Biochemist: The target is NosL from Cardiobacterium: MKTLITPLALALLLTACGDDKPTAAAEPVATIPTDARDYFNQMGVSDTGGSKGQVRRSDNGETLWFDSVRTTLTYLRLPETANQPLTAWVSAHDNAAQWLAVNDAWYVHTPEAPQLIGKDDYFPFADKAAAEKFAGEHQGKILRASDISEQELQL

The starting minibinder is: QPRRYFSPEKMKRILRRFKERKKRIEANPKALDPEAKRYKQALKQAMKKLEKNPDDEETFIELIKYYMQFIIYVLRRKAQ

Predicted structure:
């Protein structure tokens, strides 16, 4: 009994000893559920191409899905959410299985991007050099999330 | 891009979801301010055009835009 409980139960019991580290950062959900829908437009996330987004709400643990970088960033900039501890990811353009923290990605914006809804979208990359190559190939410019204003996101 | 993104059946399902969500948001009295009504009017006009021509993907894409403008406006106003 002591040996079976000691590692885990002692960890739980030792939380009374003040080992209250901040909750570990959420991990992205690796696979987009087939029934995932964009929070704003309610379309299936897989109905369109391009990079996708996910946001983990810290208040209830819910994952919200977004069919584009634009809708992901729009959610993060809402006044209600901007002051909340949210964790958000976008899928890399050159590797759709790779989720990038929103603020760590290098974004390319280009006039040559395919458009589906309203304005064009942004192309996220993990590697700056990959973003630079893509931007050069498509007359794009490189941005960080902080460079993309709420005004730029308006439809 | 000349290709089609949405079948008529998919557009119909998405439109039904938009109507249901719009109805729930409109139950909040704060969603009825004059500027919200302006966004709602644009959305209503696009919905009427689509009802007359259900295969009109261009109007459907505009409807998505107006729907998003309305939802985002109301959500921004509620937070303030």
């Amino acid at each position: 009994m002591k040996t079976l409980i000691t590692p885990l139960a002692l960890a739980l019991l030792l939380t009374a000893c003040g080992d209250d580290k901040p909750t570990a950062a959420a991990e992205p959900v690796a696979t987009i559920p087939t029934d995932a829908r964009d929070y704003f437009n309610q379309m299936g996330v897989s109905d369109t191409g391009g990079s996708k987004g996910q946001v983990r709400r810290s208040d209830n643990g819910e994952t919200l899905w977004f069919d584009s970088v634009r809708t992901t960033l729009t959610y993060l900039r809402l006044p209600e959410t901007a002051n909340q501890p949210l964790t958000a990811w976008v899928s890399a353009h050159d590797n759709a299985a790779q989720w990038l923290a929103v603020n760590d990605a290098w974004y390319v914006h280009t006039p040559e991007a395919p458009q589906l809804i309203g304005k064009d979208d942004y192309f996220p990359f993990a590697d700056k050099a990959a973003a630079e190559k893509f931007a050069g190939e498509h007359q794009g410019k490189i941005l960080r999330a902080s460079d993309i204003s709420e005004q730029e996101l308006q439809l | 891009q000349p290709r089609r993104y949405f079948s008529p059946e998919k557009m119909k399902r998405i439109l039904r979801r938009f109507k249901e969500r719009k109805k729930r948001i409109e139950a909040n009295p704060k969603a009825l301010d004059p500027e919200a009504k302006r966004y709602k009017q644009a959305l209503k006009q696009a919905m009427k055009k689509l009802e007359k021509n259900p295969d009109d993907e261009e109007t459907f894409i505009e409807l998505i835009k107006y729907y998003m403008q309305f939802i985002i406006y109301v959500l921004r106003r509620k937070a303030q």

Structural biologist: All structures and binding outcomes here are predicted from models of the complex, not measured.

Biochemist: What does M68A do to the starting design?

Structural biologist: Predicted affinity falls. In binder helix 3, M68 rests against the target's F40, N41 and L155, which alanine hardly reaches. Binder I64 picks up N41, but that apparently cannot replace the lost packing. The start remains our reference.

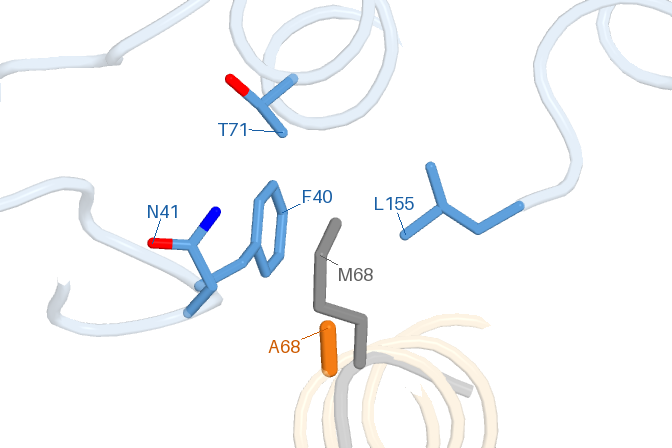
M68A near target F40, N41 and L155, with the old side chain gray, the new one orange and target residues blue. Throughout, dashed lines are the polar contacts of just the one model drawn; the text counts only contacts that most of the models share.

Biochemist: And R76I, further along that helix?

Structural biologist: Predicted binding is weaker. R76 touches target P79 and forms a salt bridge with E150. Isoleucine meets L78 and P79 but cannot pair with an acid, the likely cost. Binder L75 also loses target L78, and binder R17 loses its hydrogen bond to the target's Q42 backbone.

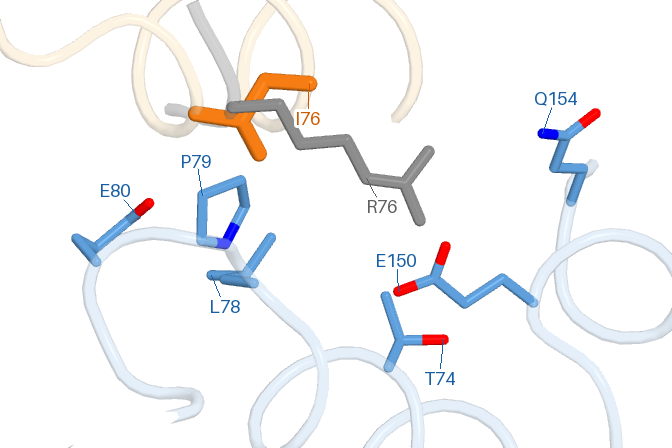
R76I with target L78, P79 and E150.

Biochemist: What about Y5F/Y67Q/L75F?

Structural biologist: Computed binding goes down sharply. In the reference, these three residues contact target L116, N41 and the Y39/L78 pair, respectively. The variant has no reliable placement on the target, so no single swap can be blamed.

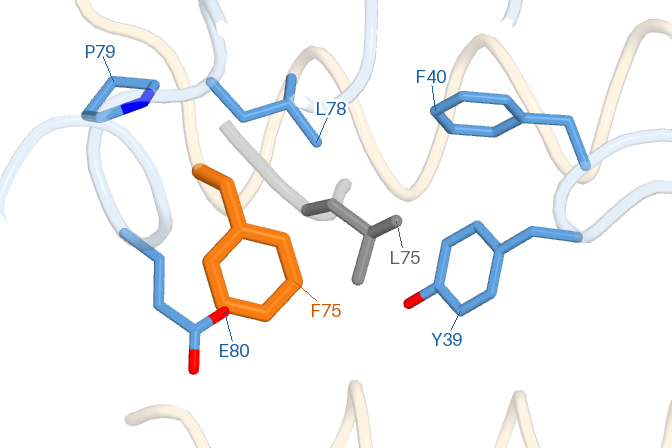
L75F with target Y39, F40 and L78.

Biochemist: How does F18W/R21F/L75V fare?

Structural biologist: Predicted affinity falls steeply. In helix 1, F18 lies against target N41 and Q42, and R21 hydrogen-bonds to the Y39 backbone. Phenylalanine cannot donate that bond, tryptophan adds bulk, and valine shortens the reach toward L78. Any might matter, but the modelled complex is too uncertain to tell.

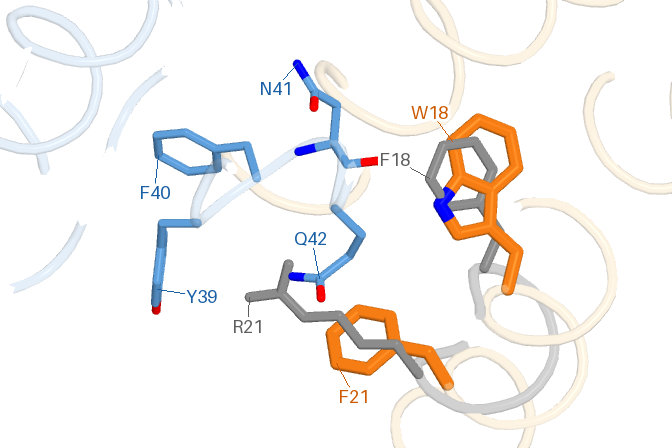
R21F and F18W laid onto the earlier design's pose, near target Y39, N41 and Q42.

Biochemist: What happens with Y5H, in the binder's opening loop?

Structural biologist: Predicted binding is about the same. Histidine gives up tyrosine's contact with target L116 and only grazes D47, and binder R17 loses its bond to Q42. Neither interaction seems essential. We keep Y5.

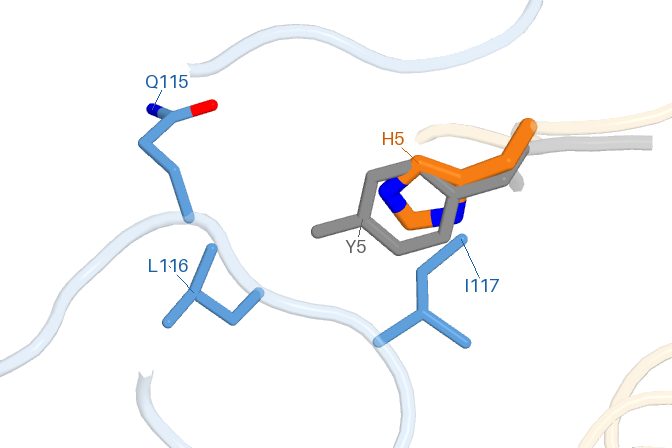
Y5H with target Q115, L116 and I117.

Biochemist: And A79S, near the other end?

Structural biologist: Computed binding holds steady. Neither alanine nor serine makes a lasting target contact from this loop, so the hydroxyl has no evident partner. The reference stands.

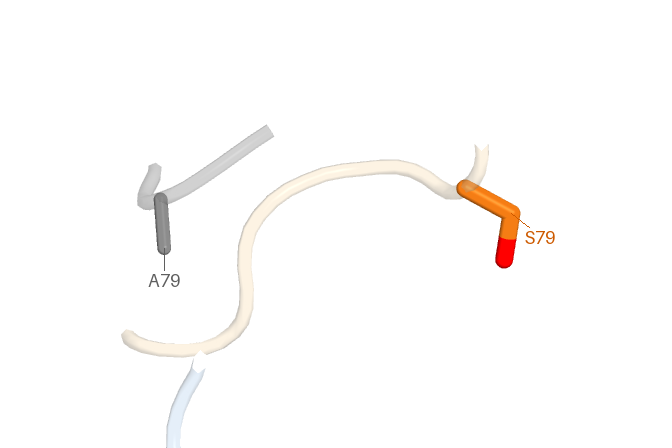
A79S with the old binder laid onto the new pose and no target residue close enough to draw.

Biochemist: What does R76Y give?

Structural biologist: Predicted affinity falls. Tyrosine hydrogen-bonds to target Y39 and touches L78 and E80, but the E150 salt bridge is gone. Binder I72 loses target T74, L75 loses L78, and R17 loses its Q42 bond. The new contacts apparently do not repay those losses.

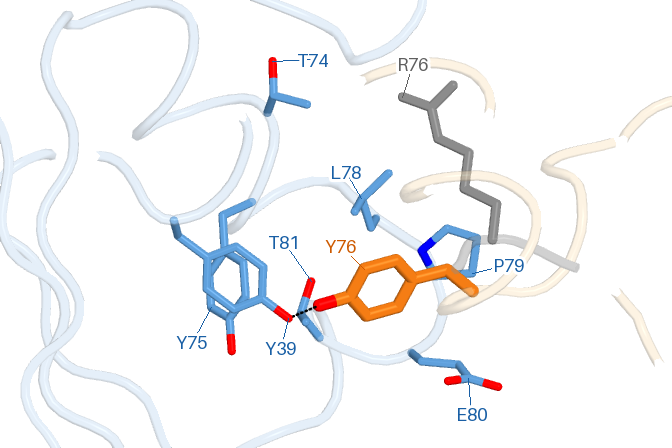
R76Y with target Y39, L78 and E80.

Biochemist: And the combination K10L/R21Y/R76Y?

Structural biologist: Predicted binding is much weaker, with no dependable docked arrangement. The swaps remove three positive charges, including the partners of target D47 and E150, and replace the arginine bonded to Y39's backbone. The drop exceeds that of R76Y alone, but I cannot separate the other two swaps.

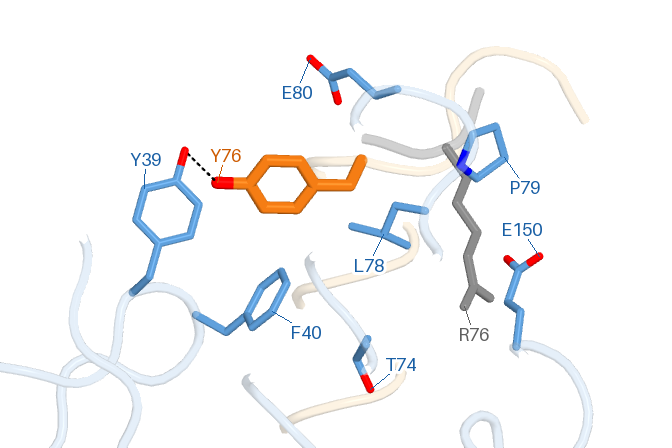
R76Y with target Y39, L78 and E150.

Biochemist: What about R76D?

Structural biologist: Computed binding goes down. Aspartate still touches target P79 but puts a negative charge near E150, and R17's Q42 bond disappears again. Hydrophobic, aromatic and acidic replacements all lose the salt bridge and all do worse, suggesting that this site favors a positive charge.

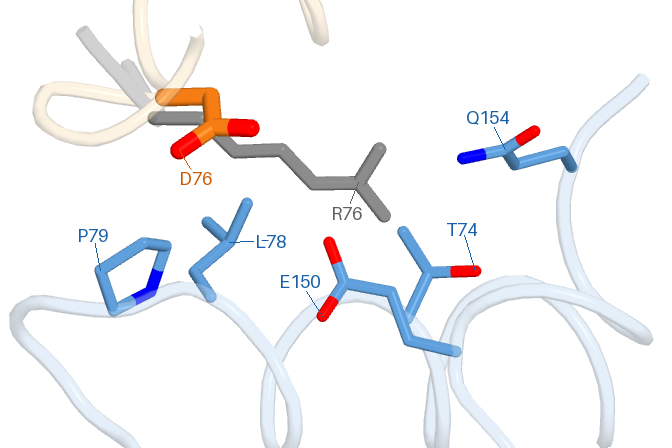
R76D with target P79 and E150.

Biochemist: How does K10Y, in helix 1, turn out?

Structural biologist: Predicted affinity rises. Lysine forms a salt bridge with target D47. Tyrosine keeps that partner through a hydrogen bond and also lays its ring against M43. Binder I61 gains target L116, and L75 gains F40. Added packing with a polar bond retained plausibly outweighs the lost charge pair. This becomes the reference.

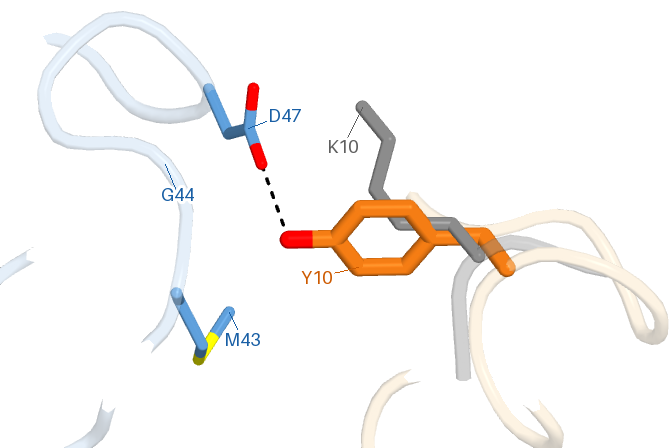
K10Y with target M43, G44 and D47.

Biochemist: What does F18Y do on that background?

Structural biologist: Predicted binding is stronger. The ring still sits against target N41, and the added hydroxyl hydrogen-bonds to its backbone, probably anchoring an existing fit. Binder F6 also gains target T48, and A79 gains E80. The reference now carries K10Y/F18Y.

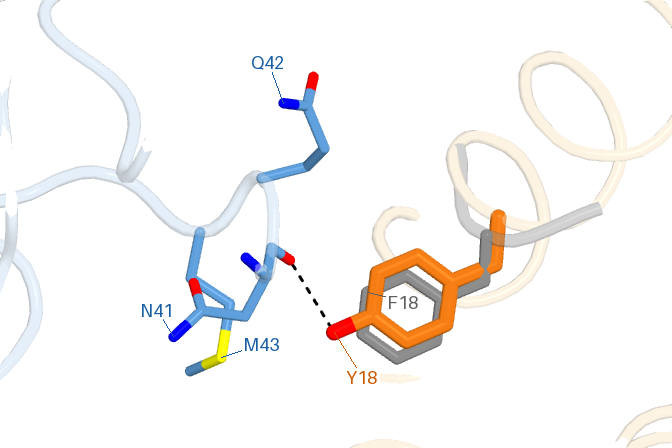
F18Y with target N41, Q42 and M43.

Biochemist: And K65L, in helix 3?

Structural biologist: Computed binding is essentially unchanged. Lysine and leucine both touch target L155, so lysine's carbon chain may already supply what leucine offers. Binder F6 loses T48 without evident cost. K65 stays.

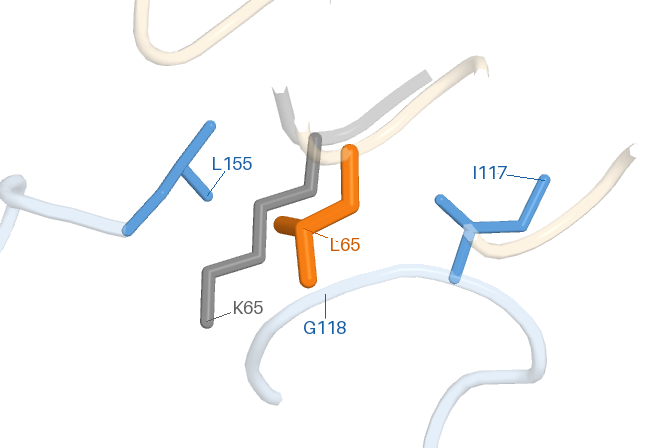
K65L with target I117, G118 and L155.

Biochemist: What comes of I64V/M68T/L75K?

Structural biologist: Computed binding goes up. V64 keeps target M43 and I117 and adds N41, while T68 keeps L155 but releases N41. K75 retains L78 and trades F40 for Y39, to which it hydrogen-bonds. Binder F60 gains target M43 and I71 gains F40, though R21 loses a bond to F40's backbone. Smaller side chains may let the helix settle differently, but no swap can take sole credit. All three enter the reference.

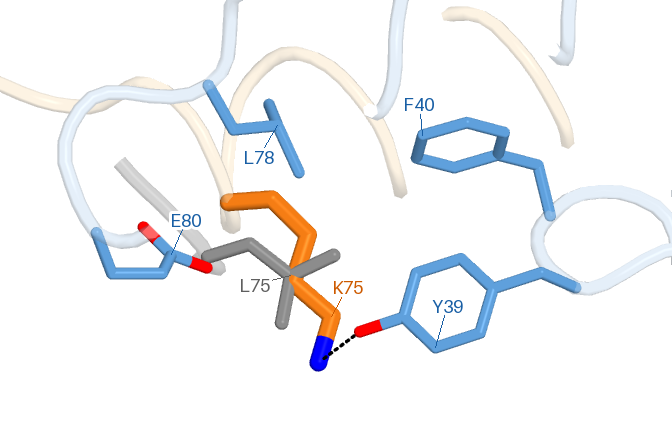
L75K with target Y39, F40 and L78.

Biochemist: What about F6V/R76N/K78I?

Structural biologist: Predicted affinity falls a long way, and the binder has no trustworthy position. In the reference, F6 spans target M43, T48 and L116, R76 pairs with E150, and K78 has no stable partner. Losing the ring and the salt bridge is a plausible cause, though neither is isolated here.

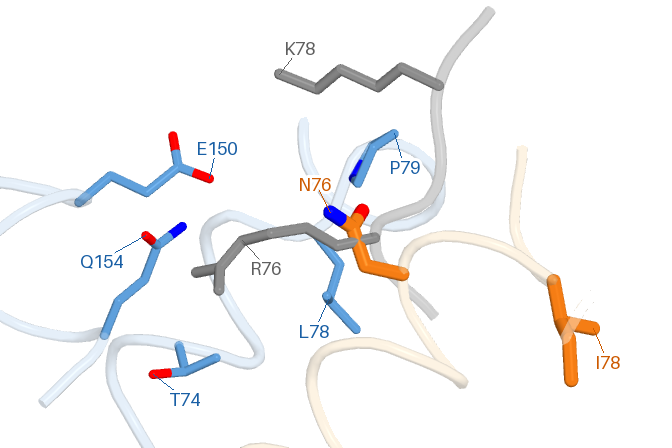
R76N and K78I with target L78, P79 and E150.

Biochemist: And R21Q/I61T/I71A?

Structural biologist: Predicted binding is far weaker, and the binder shifts. Q21 still touches target Q42, but T61 leaves L116 to brush G118 and K119, and A71 scarcely reaches F40. Binder T68 loses L155, and K75 loses L78 and its Y39 bond. New hydrogen bonds, from T68 to target N41 and from R77's backbone to E80, do not compensate. The two isoleucines may help seat the helix, though these swaps come together.

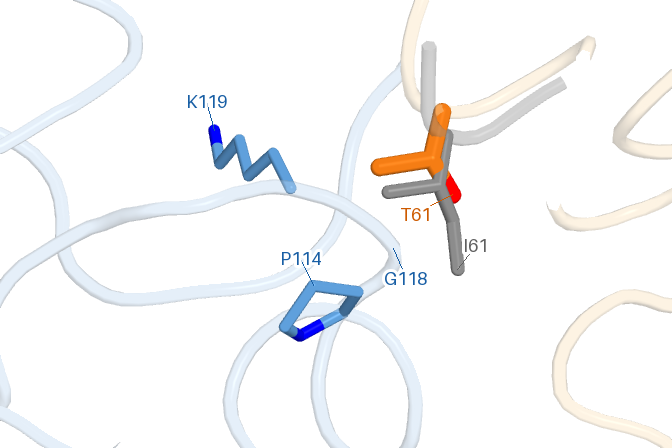
I61T near target P114, G118 and K119, with the old binder laid onto the new pose.

Biochemist: What does Y67Q do alone?

Structural biologist: Computed binding goes down. Y67 lies against target N41, whereas glutamine only skims F40 and N41, so the ring's broad surface seems useful. This may also explain part of the earlier Y5F/Y67Q/L75F result. Y67 stays.

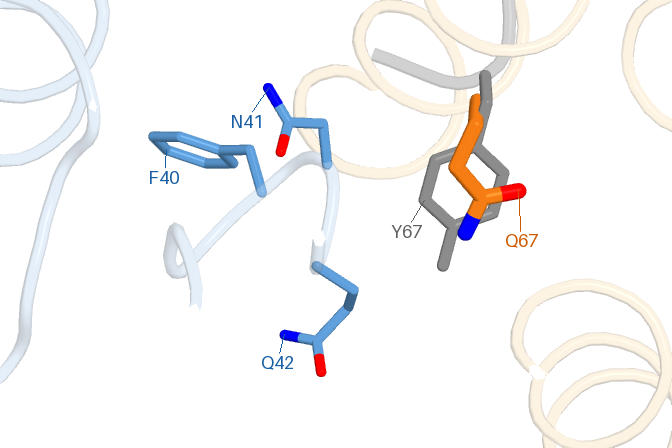
Y67Q with target F40, N41 and Q42.

Biochemist: Which design is best overall?

Structural biologist: The one carrying K10Y/F18Y/I64V/M68T/L75K, with a confidently modelled interface and far stronger predicted binding than the start: QPRRYFSPEYMKRILRRYKERKKRIEANPKALDPEAKRYKQALKQAMKKLEKNPDDEETFIELVKYYTQFIIYVKRRKAQ

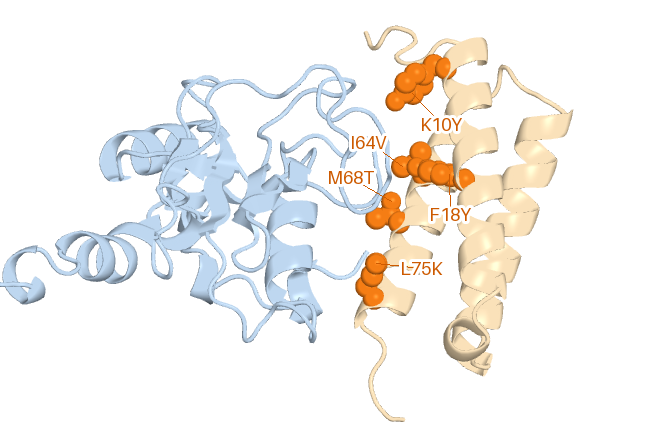
The final complex, with the target pale blue, the binder pale orange and side chains that differ from the start as orange spheres.

Biochemist: So what does this target want from a binder?

Structural biologist: The predictions favor covering the target's loop from Y39 to D47 with side chains that combine packing and hydrogen bonding. Tyrosines at binder positions 10 and 18 do both, at D47 and N41, and Y67 adds a ring against N41. Hydrophobic F6, I14, F60, I61, V64, I71 and I72 cover target F40, M43, L116 and I117. Binder 76 favors arginine opposite E150, while K75, bonded to Y39, works in company with V64 and T68.

Binder positions 5, 65 and 79 tolerate the swaps tried. Avoid isoleucine, tyrosine or aspartate at 76, glutamine at 67 and alanine alone at 68, and be wary of shrinking F6, I61 or I71, although that evidence comes only from combined swaps.